# Substitutions in a minibinder against Parabacteroides 2-amino-4-hydroxy-6-hydroxymethyldihydropteridine pyrophosphokinase

Target sequence: MTMWNNVILCLGSNTDCEANLKSAASLLRAYFGSIRFSEAIYTEPIGLPDSGLFLNQVAVAGTNASLEEVRRAVKAMEKRLGRMSDSKQKGKIPIDIDLLLWNGTILKPADWEKEYVQQLFRSVAD

Starting binder sequence: QEEDRELSTSEIFYELSRVSFRVGIRFLAILALGDEALLDAVFAENAARLGPEKARFIYRNAKKVFRRNKRINERILREARRKKGDDGEEQ

Predicted starting complex, target first:
């Protein structure tokens, strides 16, 4: 039996957001093959005026890879797109790719409970 | 004898994806949302394409997977809220 795993991801960027999300989507499509993205929405950090709006998007995918393999691949995508030197600048996030759920189990409950995450996810389910 | 085994999330996804990739993906999203009415709707909408007998079998298994996942996730969320409450002020 081929082990097929269900993956749910959240993407975020507050620097060159549209270009970086587009680039991340291309890498994710190449890696997963079977992936669908929500619409992207802008969110504003609380209490941090002009620190950079985030553009967020969720994705639902499947893979034969293990959780650890997926974590490594996603980290490599983040590094490829975001570069380590940019992380030293406060507040700049070229790209974050978070694994929210694996086979229906919540990996990041605090992130999962965010209203914009739920909103984006409902748009995929519709 | 094969009908006695439980289908995994992945096996249900594969069966729904045979209808269309979109239907398979909707199932995964519905599991995450924990919305049983959406689950029921997906199967009602696609029963003819699955075949009525197969649809019933897969639906029964999907309900089991859905309820188990919902219970697990509700516990995960509850524990996360307790940790947050313990670190912060009472609500």
């Amino acid at each position: 039996m081929t082990m097929w795993n269900n993956v749910i991801l959240c993407l975020g960027s507050n620097t060159d957001c549209e270009a970086n999300l587009k680039s991340a989507a291309s890498l994710l499509r190449a890696y997963f093959g079977s992936i669908r993205f929500s619409e992207a929405i802008y969110t504003e950090p609380i209490g941090l005026p002009d620190s950079g709006l985030f553009l967020n998007q969720v994705a639902v995918a499947g893979t034969n890879a293990s959780l650890e393999e997926v974590r490594r691949a996603v980290k490599a995508m983040e590094k490829r797109l975001g570069r380590m030197s940019d992380s030293k600048q406060k507040g700049k996030i070229p790209i974050d790719i978070d694994l929210l759920l694996w086979n229906g189990t919540i990996l990041k409950p605090a992130d999962w409970e965010k209203e914009y995450v739920q909103q984006l996810f409902r748009s995929v389910a519709d | 004898q094969e009908e006695d085994r439980e289908l995994s999330t992945s096996e249900i996804f594969y069966e729904l994806s045979r209808v269309s990739f979109r239907v398979g993906i909707r199932f995964l999203a519905i599991l995450a949302l924990g919305d049983e009415a959406l689950l029921d709707a997906v199967f009602a909408e696609n029963a003819a394409r699955l075949g009525p007998e197969k649809a019933r079998f897969i639906y029964r298994n999907a309900k089991k997977v859905f309820r188990r996942n919902k219970r697990i996730n509700e516990r995960i969320l509850r524990e996360a809220r307790r940790k947050k409450g313990d670190d912060g002020e009472e609500q």

All structures and binding outcomes described here are computational predictions, and none has been measured.

## Round 1

N69->I/K84->R is predicted to strengthen binding over the starting design and becomes the incumbent. In binder helix 4, N69 only grazes target N103 and G104, whereas I69 rests against G104. Binder K84 has no stable partner, but R84 forms a salt bridge with target E113, plausibly helped by its broader charged group. Either substitution could supply the gain.

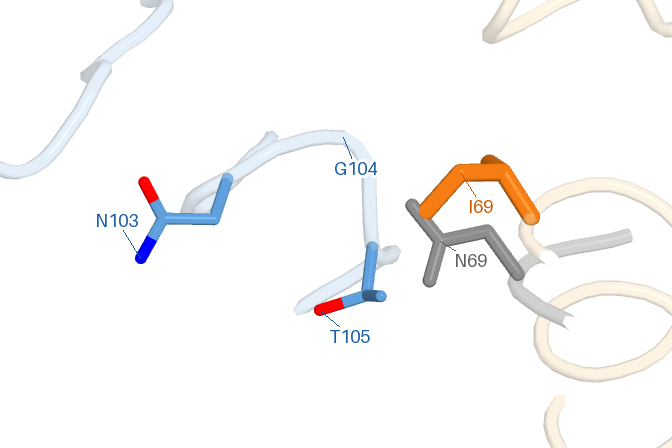
N69->I beside target N103, G104 and T105, with the old side chain gray, the new one orange and target residues blue. The close-ups each come from a single predicted structure, whose polar contacts are dashed; a bond that most other predictions lack is treated as absent in the text.

## Round 2

F21->L/L38->K/I76->A leaves predicted affinity about level, and the incumbent stays. In binder helix 2, L21 retains contact with target R36, while position 38 in helix 3 engages the target with neither side chain. In helix 4, alanine gives up the packing of I76 against target I106 and P109 and only skims P109, suggesting that this packing is dispensable here.

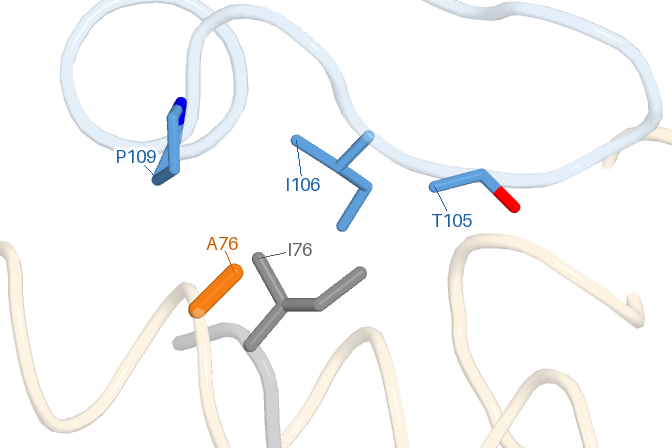
I76->A near target T105, I106 and P109.

## Round 3

With N73->Q/R81->N/R84->K, predicted affinity falls sharply, and the variant is discarded. In the incumbent's helix 4, N73 hydrogen-bonds to the backbone of target G104 and I106, while R81 and R84 pair with target E113. The variant cannot be placed reliably, so its contacts are unknown. Disruption of these polar links is a likely cause.

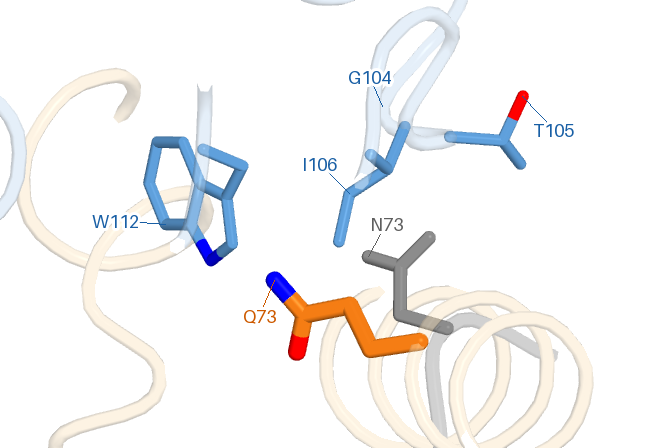
N73->Q overlaid on the earlier design's pose, with target G104, T105, I106 and W112.

## Round 4

L28->K/I72->G is inferior by the score and is dropped. Binder L28, in helix 2, lies loosely against target N6, I8 and V60; lysine contacts N6 but brings a charge toward a partly nonpolar patch. Glycine at binder position 72 loses a faint contact with target T105 and may destabilize helix 4. Either effect could explain the decline.

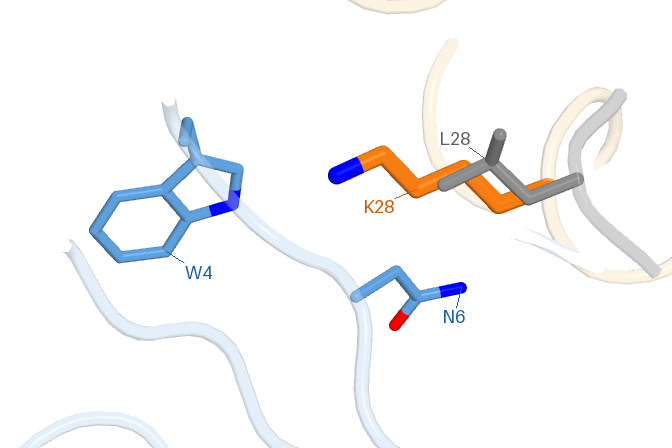
L28->K near target W4 and N6, with the old binder overlaid on the new pose.

## Round 5

L28->I makes no appreciable difference to predicted binding and is not retained. Isoleucine sits more firmly against target N6, while binder R22 comes near the like-charged target R36. These effects may offset each other, or the site may simply accept either aliphatic side chain.

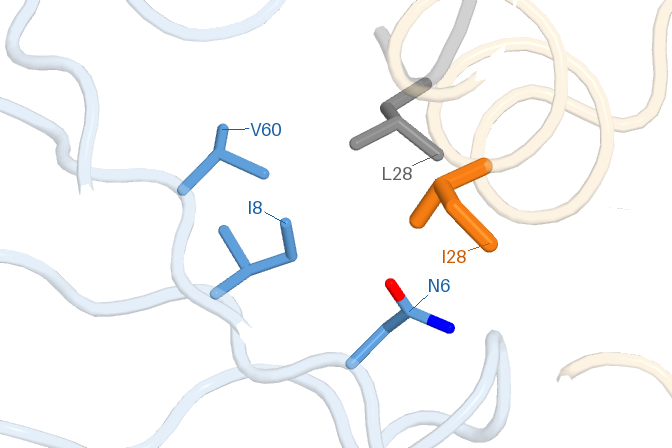
L28->I beside target N6, I8 and V60.

## Round 6

R22->Y/I76->F is predicted to impair binding severely, so the incumbent stands. In binder helix 2, Y22 turns a marginal contact with target D126 into a hydrogen bond to its backbone, and binder S10 gains one to target N6. However, binder F76 lies against target T105 instead of I106 and P109. The ring may fit poorly, though its effect cannot be separated from that of the tyrosine.

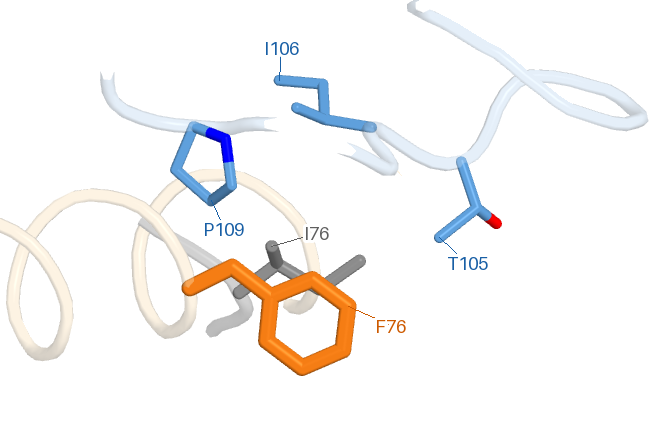
I76->F with target T105, I106 and P109.

## Round 7

N73->W is far inferior by the score and is rejected. The variant has no dependable modelled placement. Tryptophan probably cannot reproduce the hydrogen bonds from the small asparagine amide to the backbone of target G104 and I106, and its bulk may crowd that loop.

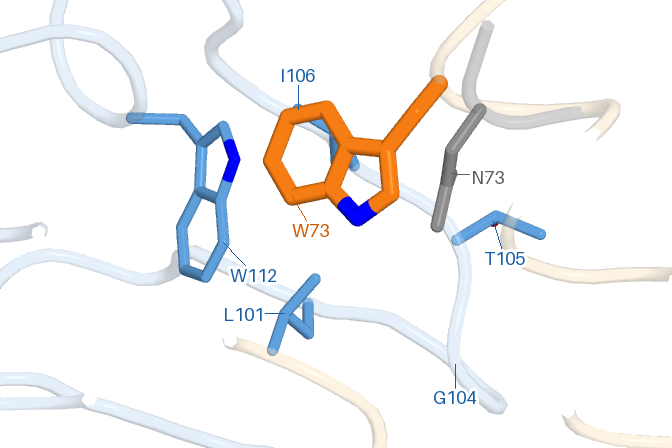
N73->W overlaid on the earlier design's pose, among target L101, G104, T105, I106 and W112.

## Round 8

With F21->L alone, predicted affinity is essentially unchanged, and the incumbent remains. Binder F21 lies against target R36, whereas leucine makes no lasting contact. The ring therefore seems to contribute little in this pose, consistent with round 2.

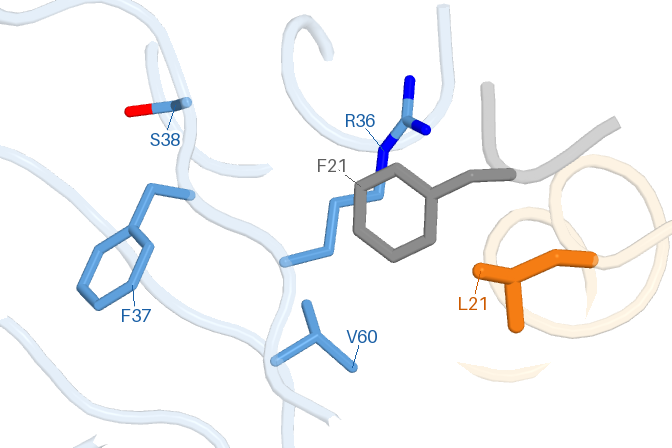
F21->L near target R36, F37, S38 and V60.

## Round 9

F13->P/I76->V is predicted to weaken binding and is set aside. Binder position 13 still brushes target N6, and V76 preserves contact with target I106 and P109. Elsewhere, binder F21 gains target S34 and I35, but binder A32 loses target L101 and binder R22 nears target R36. Proline, which lacks a backbone hydrogen-bond donor, may distort helix 1, but the contacts do not settle the cause.

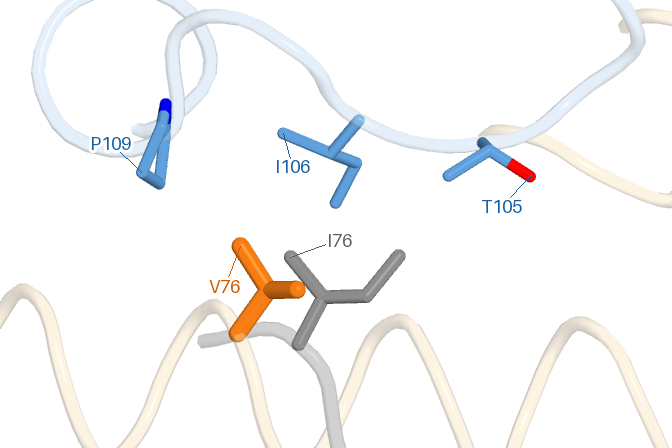
I76->V beside target T105, I106 and P109.

## Round 10

N73->Q alone makes predicted affinity fall steeply and is not kept. Glutamine still touches target I106, but the hydrogen bonds to the G104 and I106 backbone disappear and the binder shifts. Because glutamine carries the same amide one methylene farther out, precise reach appears essential. This substitution could by itself account for the loss in round 3.

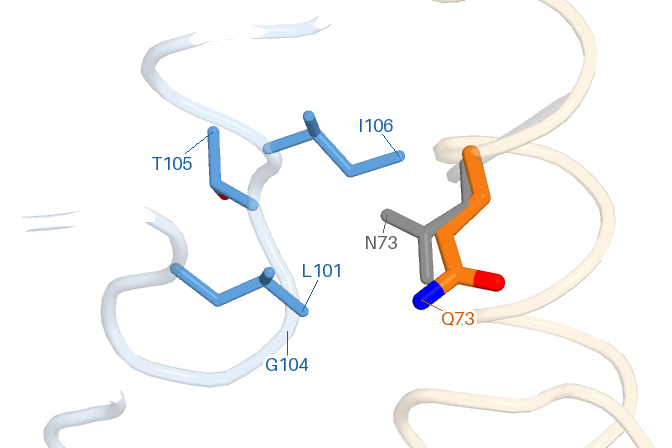
N73->Q with target L101, G104, T105 and I106.

## Round 11

R26->F is superior by the score and becomes the incumbent. In binder helix 2, R26 grazes target A125, whereas phenylalanine has no consistent target partner. The benefit may be indirect, through a better seating of the helix: binder F21 now meets target V124 and A125, and binder R22 also meets A125.

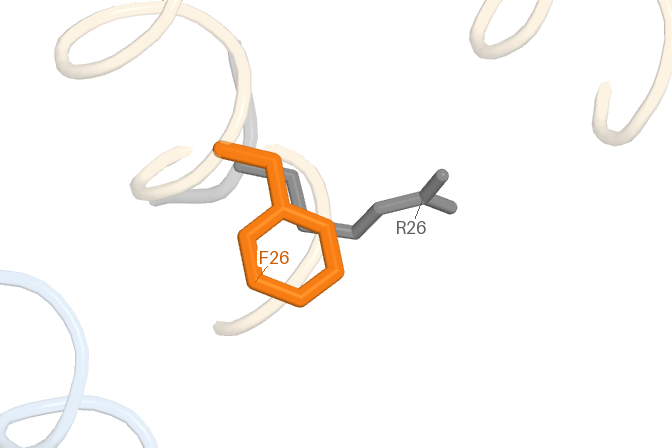
R26->F with the old binder overlaid on the new pose and no target residue close enough to draw.

## Round 12

T9->V is predicted to impair binding and is discarded. In binder helix 1, T9 both rests against target N103 and hydrogen-bonds to its backbone. Valine, similar in shape but lacking the hydroxyl, keeps only the packing, and binder L28 also loses contact with target F121. The missing hydrogen bond is the simplest explanation.

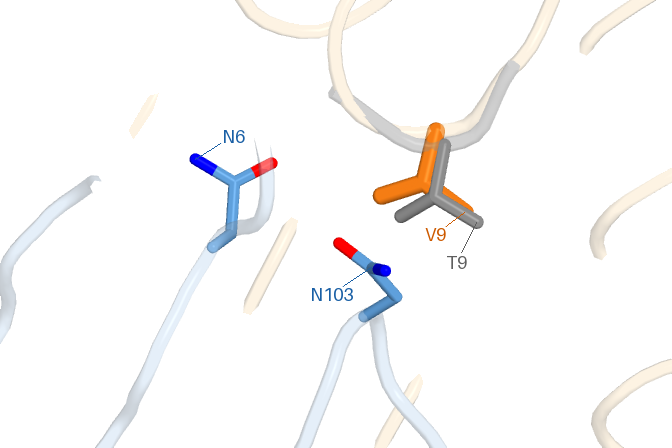
T9->V beside target N6 and N103.

## Round 13

I69->H/I76->N/R84->N is predicted to weaken binding greatly, and the incumbent holds. Binder H69 lies along target N103, G104 and T105 and hydrogen-bonds to N103 and T105. However, binder N76 only skims target T105 and I106, and binder N84 loses the salt bridge to target E113. Binder T9 also loses its hydrogen bond, while L28 and L33 part from target F121 and W112, respectively. Together, these losses apparently outweigh the new polar contacts.

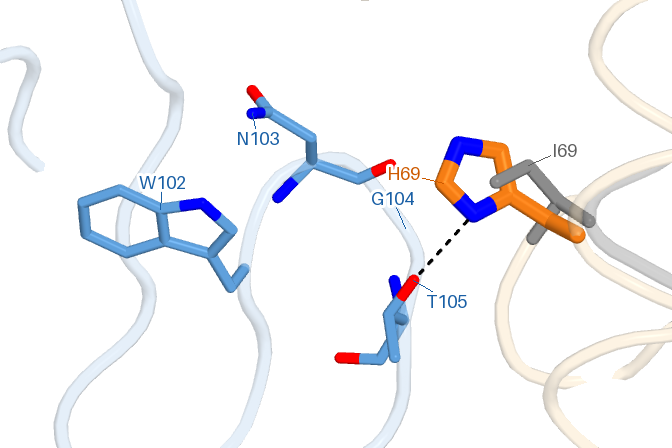
I69->H with target W102, N103, G104 and T105.

## Round 14

With F26->R/G34->P/A80->V, predicted affinity rises, and the variant becomes the incumbent, undoing the substitution from round 11. Binder R26 again grazes target A125. Binder P34 has no stable target contact but may stiffen its loop, and V80 in helix 4 offers target P109 more nonpolar surface than alanine does.

Elsewhere, binder S10 and E11 gain contact with target M3, and S10 now bonds to the backbone of target W4 through its own backbone. Binder F21 leaves target R36 and V124. No single substitution can be credited.

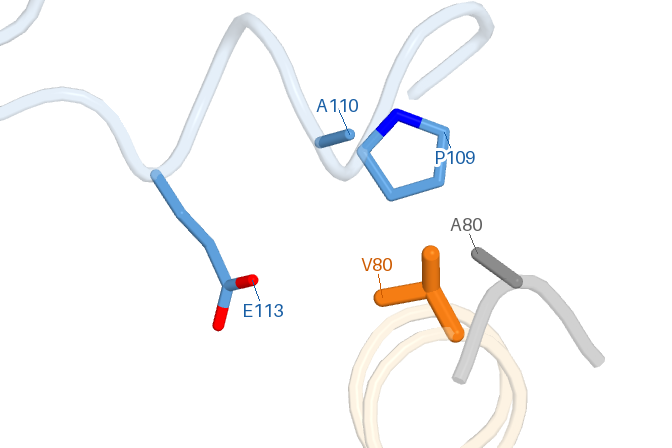
A80->V near target P109, A110 and E113.

## Round 15

L33->F is comparable to the incumbent by the score and is not adopted. At this binder loop position, phenylalanine keeps the contacts with target W112, F121 and R122 and adds Q118. Losses in helix 1 may cancel any benefit, as binder T9 gives up its hydrogen bond to target N103 and binder F13 leaves target G62.

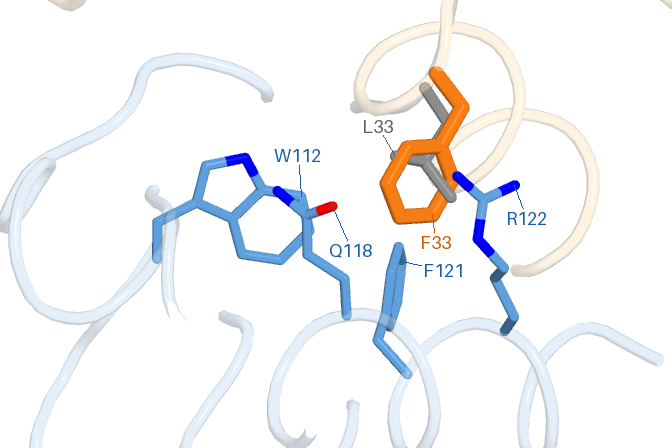
L33->F among target W112, Q118, F121 and R122.

## Round 16

F13->W/F21->I/R81->K is far inferior by the score and is rejected. Binder W13 keeps target N6 and G62 but loses W4. Binder F21, by now set against target W4, S34, I35 and A61, gives way to an isoleucine that only brushes target R36. Binder K81 lacks the salt bridge to target E113 despite retaining the charge, and helix 1 loses packing against target M3. Any of these changes could contribute.

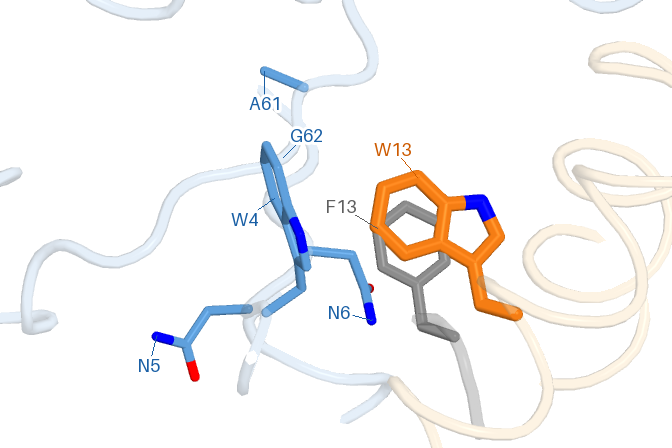
F13->W beside target W4, N5, N6, A61 and G62.

## Final design and what the predictions favor

The best design is the incumbent from round 14. It carries G34->P/N69->I/A80->V/K84->R and is predicted to bind far more strongly than the starting design.

Final binder sequence: QEEDRELSTSEIFYELSRVSFRVGIRFLAILALPDEALLDAVFAENAARLGPEKARFIYRNAKKVFRRIKRINERILREVRRKRGDDGEEQ

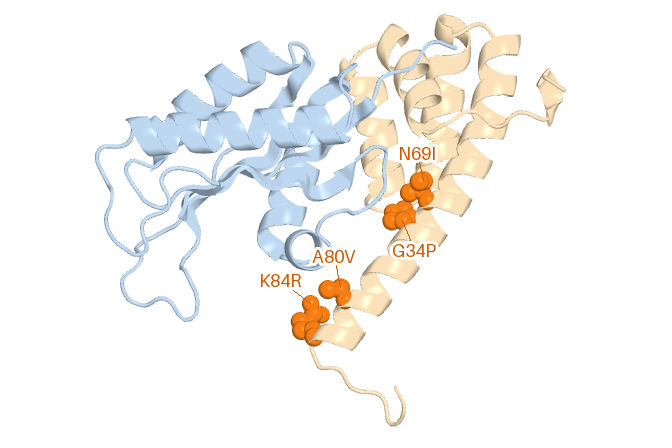
The final complex, with the target pale blue, the binder pale orange and side chains that differ from the start as orange spheres.

The predictions most clearly favor short polar side chains that reach the backbone of the target's N103–I106 loop: asparagine at binder position 73 and threonine at 9. They also favor arginines at binder positions 81 and 84, facing target E113, although that evidence comes from combined substitutions.

Nonpolar residues carry much of the remaining modelled interface. Binder I69, I76, L77 and V80 cover target G104, I106 and P109; binder A29, A32 and L33 meet the patch around target F121; and the aromatic binder residues F13, Y14 and F21 gather at target W4. Isoleucine at binder position 28 and phenylalanine at 33 are tolerated without predicted gain.

The predictions disfavor enlarging binder N73 or removing the T9 hydroxyl. Less certainly, they disfavor proline at binder position 13, lysine at 28, glycine at 72 and an aromatic ring at 76. Added contacts bring no predicted benefit in the variants that sacrifice the hydrogen bonds to the target loop.